The site on this GGDEF domain-containing protein from Photobacterium damselae posed a mixed chemical problem: leucine, isoleucine and tryptophan side chains, which are costly to leave in water, lay beside carboxylates, which are costly to remove from it. A nanobody had to accommodate both.

Target sequence: MKQILSLLRFEELAYIDPLTKAKNRNAVSDWVRQVVEHSKDMAQPFSVIYIDIDFFKKINDKYGHGRGDEVLAQFANLLRKNIDKTDMLVRWGGEEFVVFCPSTSLGVVAEKAELLREAIAQYQWGNEFSVTCSLGVAQLENEEFNRLMERADEALYKAKERGRNRVEIAWD

Starting nanobody: QVQLVESGGGLVQVGGSLRLSCVVSGSIGSRYIMGWYRQAPGKRREMVADIRSRGRANYAGSVKGRFTISRDNAKKTSYLQMNNVKPEDTGVYYCRLYQRGGYWGQGTQVTVSS

The two are predicted to dock like this:
Amino acid sequence: MKQILSLLRFEELAYIDPLTKAKNRNAVSDWVRQVVEHSKDMAQPFSVIYIDIDFFKKINDKYGHGRGDEVLAQFANLLRKNIDKTDMLVRWGGEEFVVFCPSTSLGVVAEKAELLREAIAQYQWGNEFSVTCSLGVAQLENEEFNRLMERADEALYKAKERGRNRVEIAWD
Amino acid sequence: QVQLVESGGGLVQVGGSLRLSCVVSGSIGSRYIMGWYRQAPGKRREMVADIRSRGRANYAGSVKGRFTISRDNAKKTSYLQMNNVKPEDTGVYYCRLYQRGGYWGQGTQVTVSS
Repeated sequence: MKQILSLLRFEELAYIDPLTKAKNRNAVSDWVRQVVEHSKDMAQPFSVIYIDIDFFKKINDKYGHGRGDEVLAQFANLLRKNIDKTDMLVRWGGEEFVVFCPSTSLGVVAEKAELLREAIAQYQWGNEFSVTCSLGVAQLENEEFNRLMERADEALYKAKERGRNRVEIAWD
Repeated sequence: QVQLVESGGGLVQVGGSLRLSCVVSGSIGSRYIMGWYRQAPGKRREMVADIRSRGRANYAGSVKGRFTISRDNAKKTSYLQMNNVKPEDTGVYYCRLYQRGGYWGQGTQVTVSS
């Protein structure tokens, strides 16, 4: 009994971010391998959304890390409510999130990303407090998974350069 | 301003065929995605097919092998060829263009009768 509980706690710590309850980056390799293989076998599209909270450092600096943690938790909750059950939400870094979207084409993932952007921007964070995010989307091509992630990250960078609070697409 | 005009909807018998067209008017860049979505009464709007400027097509599983999306870039037109239609294909079909934002057409009704 103790060993089973210890293994369950170890598994939780290994794969789940305790603050946001999103998957952590460790969870990705097995799931991605299975889903990418299935997508190739069924000739189905696979897409990603790379997400960063706009000006998150300023939130921490002005309101403290406790408020920053509340923002992260609610941010993840809003993302989770607005993606499909088959999608995988991952906390990729401190203020970075990734949504993996099986069976999802580039046009569809761009729509999903815009819904996420709107949900975050329109949420009542507080009377004089607002949160937005920038998003980059890409569809898996004949390429390695790491290149897909690079393309989504490059699109995210363009979203930040072009004014933040926006979706950018990795074209081919 | 960009506008999308669908045509070709109507009544079709089970097992039959129908071809939808969507013409884009207005100024658009060189990179965009054209798509077809559909909405049955009481259901969410769902992607049927989409295609990029360079002709890479994607299909919903429910229509793969029966529907074919194509585009004519010179005419700024997208086509959805619907073959072997089923009752579950009934709905309003919307053209979509995505570039620096999304645009929707007005929709065209497709009704599959037995």

Residues are numbered sequentially along each chain, not by an antibody scheme. All structures and binding outcomes here were computed, and none was measured.

In the starting model, the binder's CDR1 rested on target Leu106, Gly107 and Trp171. CDR2 reached target Ser105, Gln139, Glu141 and Asp172, while CDR3 met Ala110, Glu111 and Ile169. Every mutation was in the nanobody, and each mutant was compared with the reference, the best design up to that point.

## Mutant 1

Tyr32Phe + Ile33Leu + Arg96Tyr was predicted to be damaging. In CDR1, Tyr32 had only grazed target Trp171, whereas Ile33 lay against Leu106, Gly107 and Trp171. In CDR3, Arg96 had formed a salt bridge with target Glu111, which neutral tyrosine cannot reproduce. The mutant could not be placed reliably, and the starting design remained the reference.

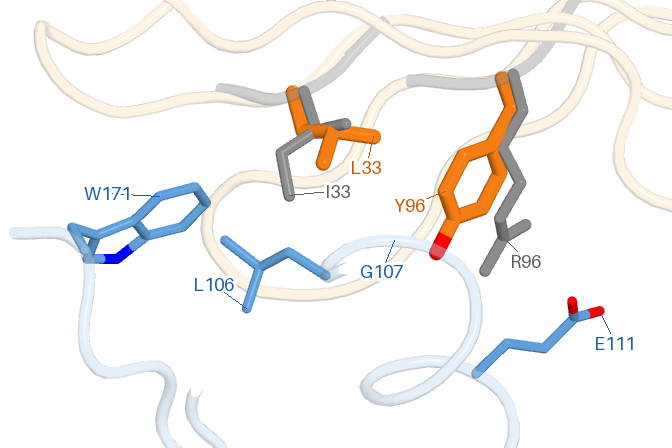
Ile33Leu and Arg96Tyr near target Leu106, Gly107, Glu111 and Trp171, with old side chains gray, new ones orange and target residues blue. Only one of the repeated predictions is pictured each time, with dashes for its possible hydrogen bonds; the description keeps to bonds found in a majority of the models.

## Mutant 2

With Arg31Leu + Ile33Val + Asn58Tyr, predicted affinity fell sharply. Arg31 had rested on target Trp171, and Asn58 in CDR2 had touched Ser105 and hydrogen-bonded to Gln139. Valine may have underfilled the space at 33, or tyrosine crowded that at 58, but no dependable binding mode emerged to distinguish these possibilities.

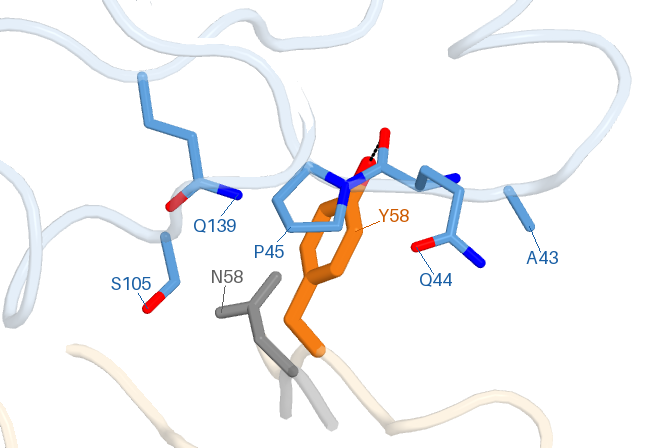
Asn58Tyr near target Pro45, Ser105 and Gln139.

## Mutant 3

Ile33Met alone gave a far poorer predicted binder, with no well-defined placement on the target. Methionine is also hydrophobic, but longer, unbranched and more flexible. The surface formed by target Leu106, Gly107 and Trp171 therefore seemed to require isoleucine's shape as well as its nonpolar character.

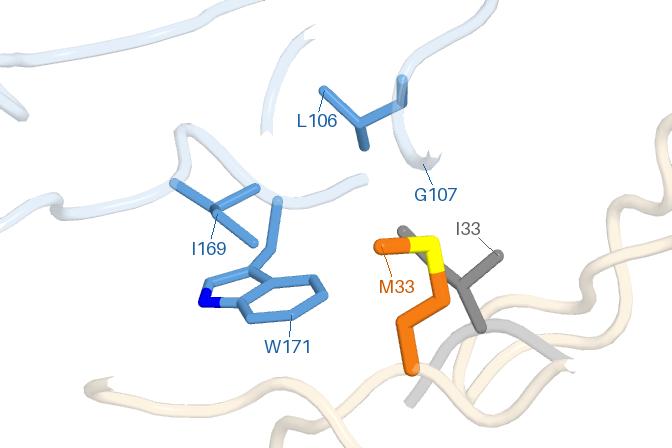
Ile33Met near target Leu106, Gly107 and Trp171.

## Mutant 4

Asn58Asp was predicted to be advantageous and became the reference. Aspartate preserved the contact with target Ser105 and the hydrogen bond to Gln139, and also lay against Pro45. A carboxylate of nearly the same size as the original amide may have accepted that hydrogen bond more strongly without disturbing the fit.

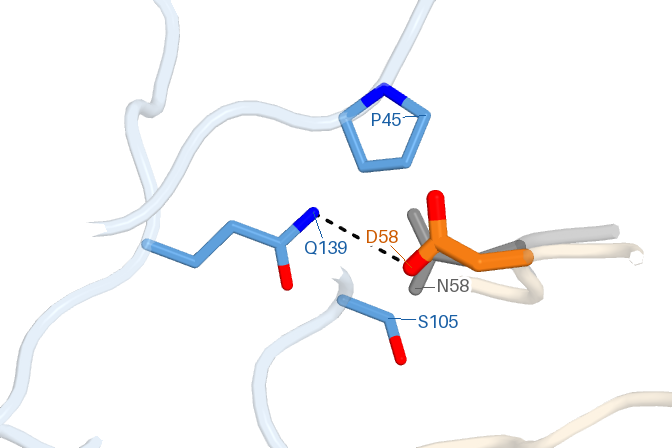
Asn58Asp beside target Pro45, Ser105 and Gln139.

## Mutant 5

Ile33Leu + Arg52Tyr + Arg96Tyr was expected to be a much weaker binder. Arg52 in CDR2 had lain against target Leu106, hydrogen-bonded to Gln139 and paired with Glu141 and Asp172. The mutant removed this positive charge and the one facing Glu111 while reshaping position 33. No credible complex was obtained, and the causes could not be separated.

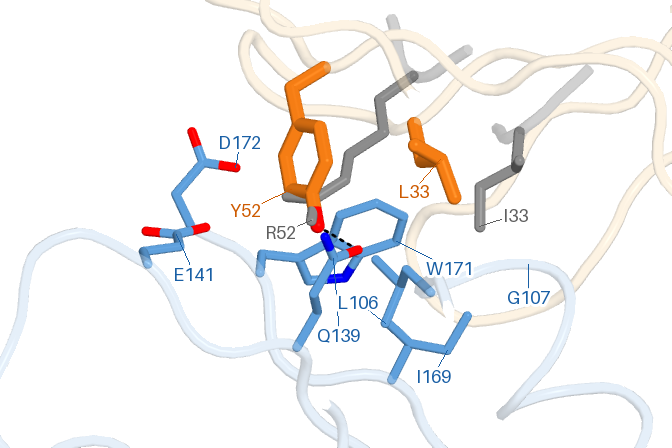
Arg52Tyr and Ile33Leu near target Leu106, Glu141, Trp171 and Asp172.

## Mutant 6

Predicted affinity dropped steeply for Ile33Leu + Arg54Lys + Arg56Leu. Leu33 retained target Trp171 but lost Leu106 and Gly107, again suggesting a shape requirement. In CDR2, Lys54 merely brushed target Asp172, as arginine had, while Leu56 gave up Arg56's contact with Gln139, hydrogen bond to the Leu140 backbone and salt bridge with Glu141. Elsewhere, binder Asp50 gained a hydrogen bond to the target backbone at Gly107, and framework Lys64 lost its bond to the Ala43 backbone.

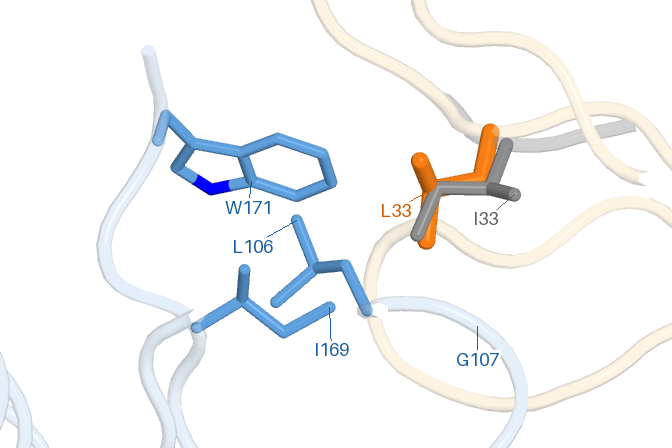
Ile33Leu near target Leu106, Gly107 and Trp171.

## Mutant 7

Arg31Lys + Arg54Lys + Gly102Ala was a better predicted binder and replaced the reference. Lys31 stayed on target Trp171, Lys54 settled against Asp172, and Ala102 in CDR3 lightly touched Glu111, where glycine had made no lasting contact. Binder Arg52 also fitted more closely against Asp172. The lysines may have improved packing while conserving charge, although no mutation could be credited individually.

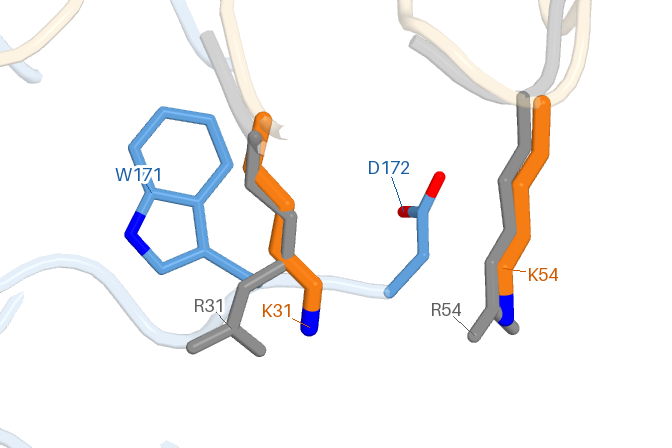
Arg31Lys and Arg54Lys beside target Trp171 and Asp172.

## Mutant 8

Asp50Arg + Arg52Ala + Tyr98Phe was predicted to be severely damaging and yielded no reliable complex. Asp50 in CDR2 had hydrogen-bonded to target Ser105, and Tyr98 in CDR3 had covered Ala110 and Ile169. Putting a long cation at 50 and removing the Arg52 salt bridges to target Glu141 and Asp172 were both plausible causes.

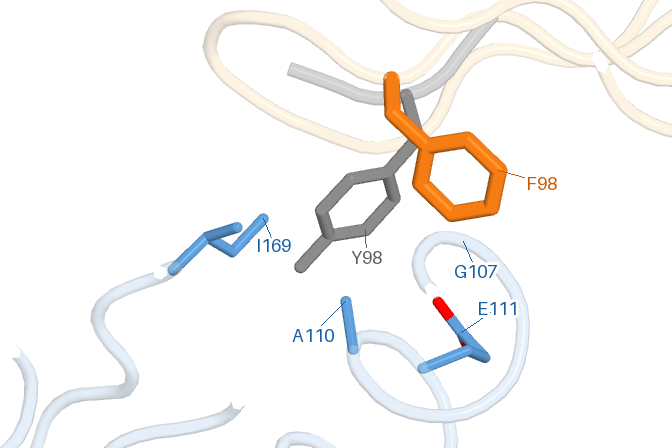
Tyr98Phe near target Ala110, Glu111 and Ile169, with the mutant superimposed on the earlier design's pose.

## Mutant 9

Tyr98Phe by itself lowered predicted affinity. Phenylalanine still covered target Ala110 and Ile169 and additionally met Glu111. A nonpolar ring beside a carboxylate may be unfavorable, but the contacts did not clearly explain the decline, since the tyrosine hydroxyl had no identified target partner.

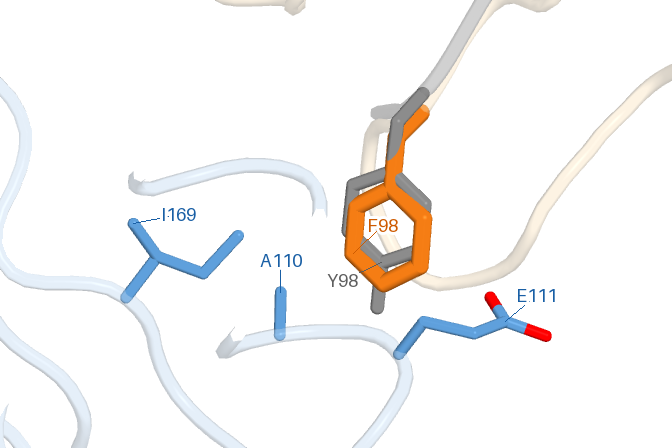
Tyr98Phe beside target Ala110, Glu111 and Ile169.

## Mutant 10

Arg56Tyr + Arg96Met + Tyr98Phe was a poorer predicted binder. Tyr56 lay against target Asp172 instead of bonding to Leu140 and Glu141. Met96 scarcely reached target Gly107, losing arginine's hydrogen bond to that backbone and its salt bridge with Glu111. Phe98 extended its contacts to target Glu111 and Glu114, and binder Trp104 also met Glu111. Aromatic packing against acids apparently made a poor substitute for charge pairing.

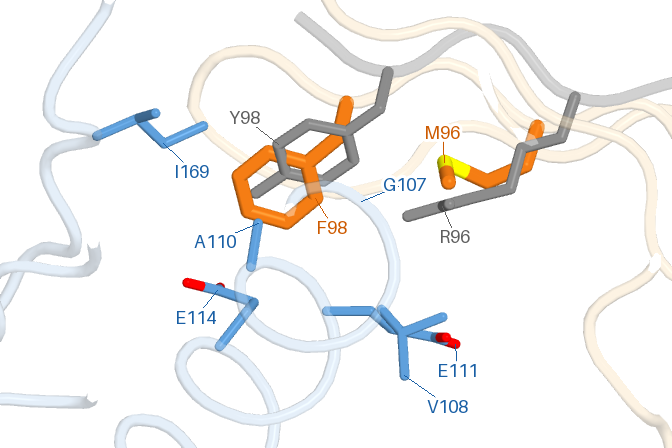
Tyr98Phe and Arg96Met near target Gly107, Ala110, Glu111, Glu114 and Ile169.

## Mutant 11

Tyr98Val was predicted to be tolerated, with essentially no change, so the reference stood. Valine only skimmed target Ala110, Ile169 and Trp171. Binder Arg96 drew closer against Glu111, while Arg52 packed less against Asp172. Neither the ring nor the hydroxyl at 98 appeared essential, so hydroxyl loss alone was unlikely to explain the phenylalanine result.

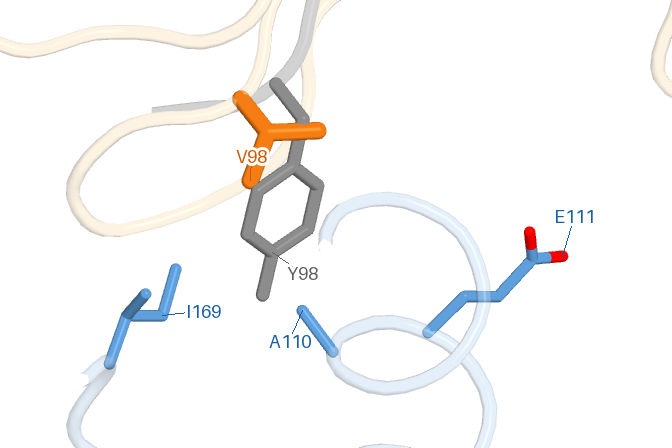
Tyr98Val near target Ala110, Glu111 and Ile169.

## Mutant 12

Arg56Leu was expected to be a weaker binder. Leucine made no persistent target contact, forfeiting the hydrogen bond to the Leu140 backbone and the salt bridge with Glu141. This isolated mutation suggested that the polar loop rewarded a long, positively charged donor.

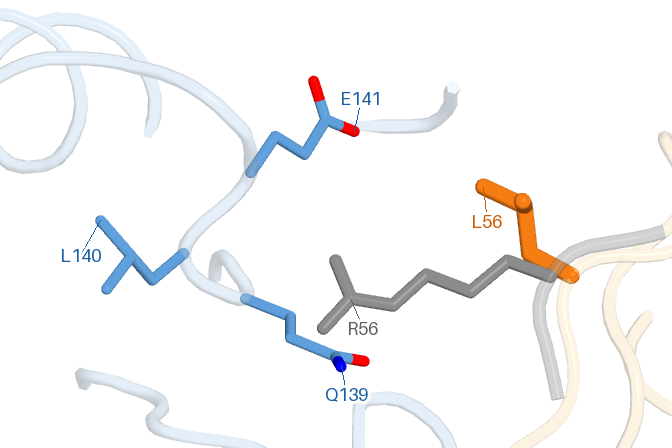
Arg56Leu near target Gln139, Leu140 and Glu141.

## Mutant 13

For Asp50Tyr + Lys54Arg + Tyr98Thr, predicted affinity fell substantially. The mutations put a bulky ring where Asp50 had bonded to target Ser105, restored arginine beside Asp172 and shortened the side chain over Ala110 and Ile169. Since arginine at 54 and the threonine-sized valine at 98 had both supported a complex, crowding at 50 was a reasonable suspect, though no trustworthy model was available to check.

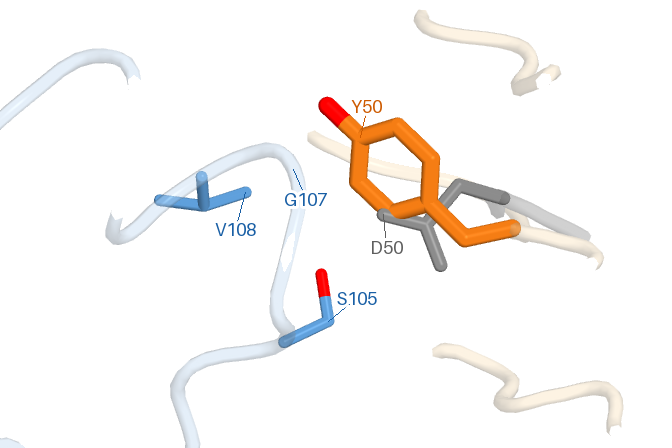
Asp50Tyr near target Ser105, Gly107 and Val108.

## Mutant 14

Ile33Phe + Arg96Asn + Ala102Asn gave a much poorer predicted binder whose position was unresolved. Phenylalanine may have been too large for the space over target Leu106, Gly107 and Trp171. Asparagine at 96 lacked the charge to pair with target Glu111, which Ala102 had only brushed.

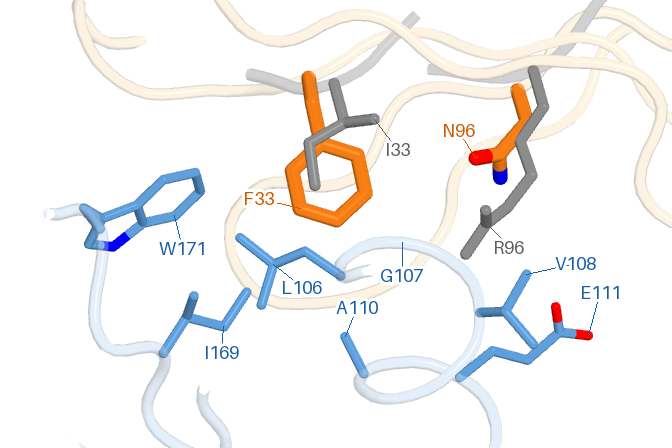
Ile33Phe and Arg96Asn near target Leu106, Gly107, Glu111 and Trp171.

## Mutant 15

Predicted affinity rose with Tyr32Leu + Asp50Glu + Tyr98Met, which became the reference. Leu32, like tyrosine, stayed marginal to target Trp171, and Met98 maintained contact with Ala110 and Ile169. Glu50 kept the hydrogen bond to target Ser105, nestled against that residue and reached the backbone of Leu106 and Gly107, presumably through its extra methylene. Binder Arg100 also no longer sat near the like-charged target Arg166. The new bonds and reduced repulsion could both have helped, but the contributions were not isolated.

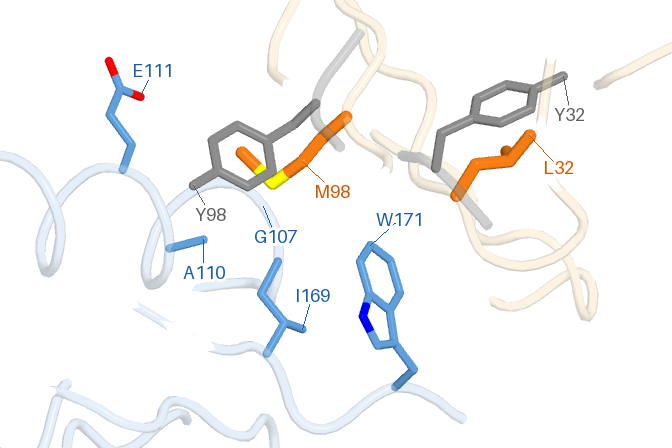
Tyr98Met and Tyr32Leu near target Ala110, Ile169 and Trp171.

## Mutant 16

Leu32Lys + Arg52Gly + Asp58Glu was predicted to be highly damaging. Lys32 remained peripheral to target Trp171, and Glu58 kept Ser105 and Gln139 while adding Pro45. Gly52, however, lost arginine's hold on target Leu106, Glu141 and Asp172, and binder Arg56 no longer paired with Glu141. Leaving these acids without partners was the likeliest cause.

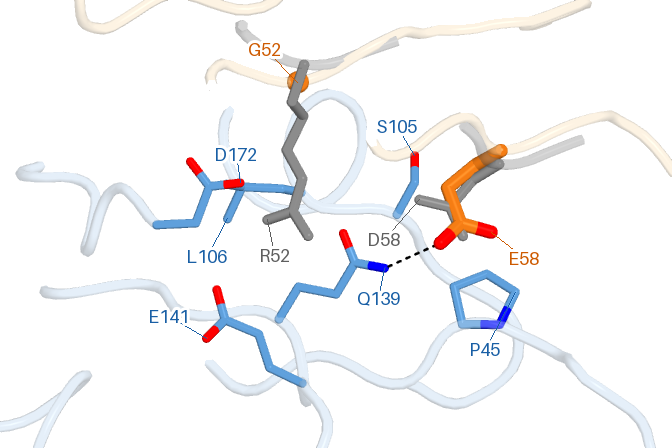
Asp58Glu and Arg52Gly near target Ser105, Leu106, Gln139, Glu141 and Asp172.

## Mutant 17

Arg52Glu alone was expected to be a far weaker binder. Glutamate hardly reached target Leu106 and put a negative charge where arginine had bridged Glu141 and Asp172. Binder Lys31 now paired with Asp172, Lys54 switched from Asp172 to Glu141, and Arg56 bonded to Gln139, while Ile33 slipped off Gly107. Neighboring cations apparently could not replace an arginine that supplied both packing and charge.

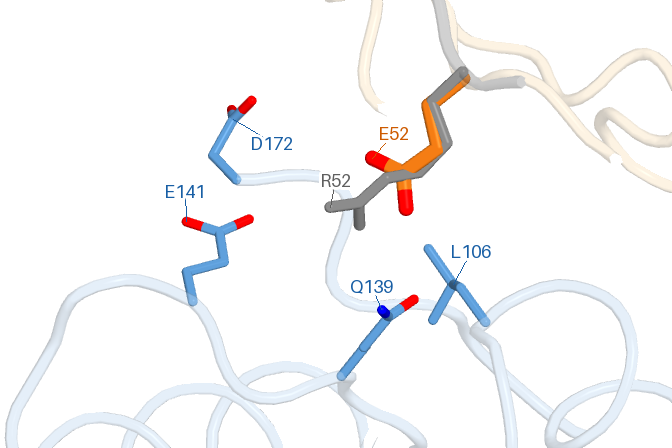
Arg52Glu near target Leu106, Gln139, Glu141 and Asp172.

## The resulting design

Mutant 15 was the best overall, a far better predicted binder than the start, with a confidently modelled interface. It carried Arg31Lys + Tyr32Leu + Asp50Glu + Arg54Lys + Asn58Asp + Tyr98Met + Gly102Ala.

Final nanobody: QVQLVESGGGLVQVGGSLRLSCVVSGSIGSKLIMGWYRQAPGKRREMVAEIRSKGRADYAGSVKGRFTISRDNAKKTSYLQMNNVKPEDTGVYYCRLMQRGAYWGQGTQVTVSS

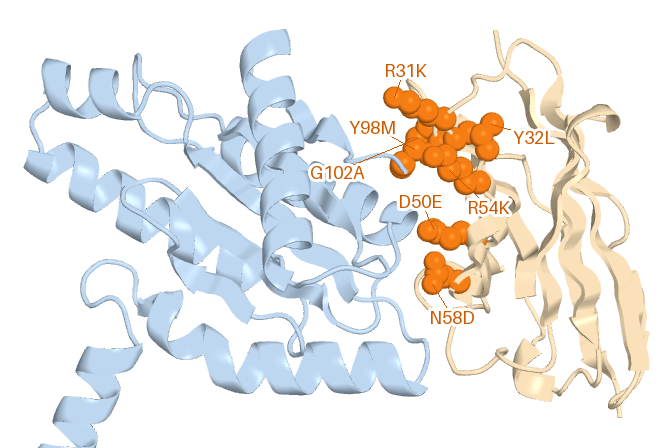
The final complex, with the target pale blue, the binder pale orange and side chains that differ from the start as orange spheres.

## What the target wanted

The predictions favored isoleucine at binder position 33, fitted against target Leu106, Gly107 and Trp171, with Lys31 alongside on the tryptophan. They also favored arginines facing the target's acids: Arg52 at Glu141 and Asp172, Arg56 at Glu141, and Arg96 at Glu111. Single mutations supported 33, 52 and 56, whereas the case for 96 rested on combinations.

Near target Ser105, the preferred binder residues were carboxylates of suitable length, with Asp58 bonding to Gln139 and, on less direct evidence, Glu50 reaching the Leu106 and Gly107 backbone. Position 98, over target Ala110 and Ile169, accommodated tyrosine, valine or methionine, and position 32 remained peripheral. In the final model, framework Met47 also rested on target Val108, and Lys64 bonded to the Ala43 backbone.

The changes to avoid, according to the predictions, were reshaping Ile33, removing or reversing the positive charges at 52, 56 and 96, introducing phenylalanine at 98 and, more tentatively, placing bulky side chains at 50 or 58.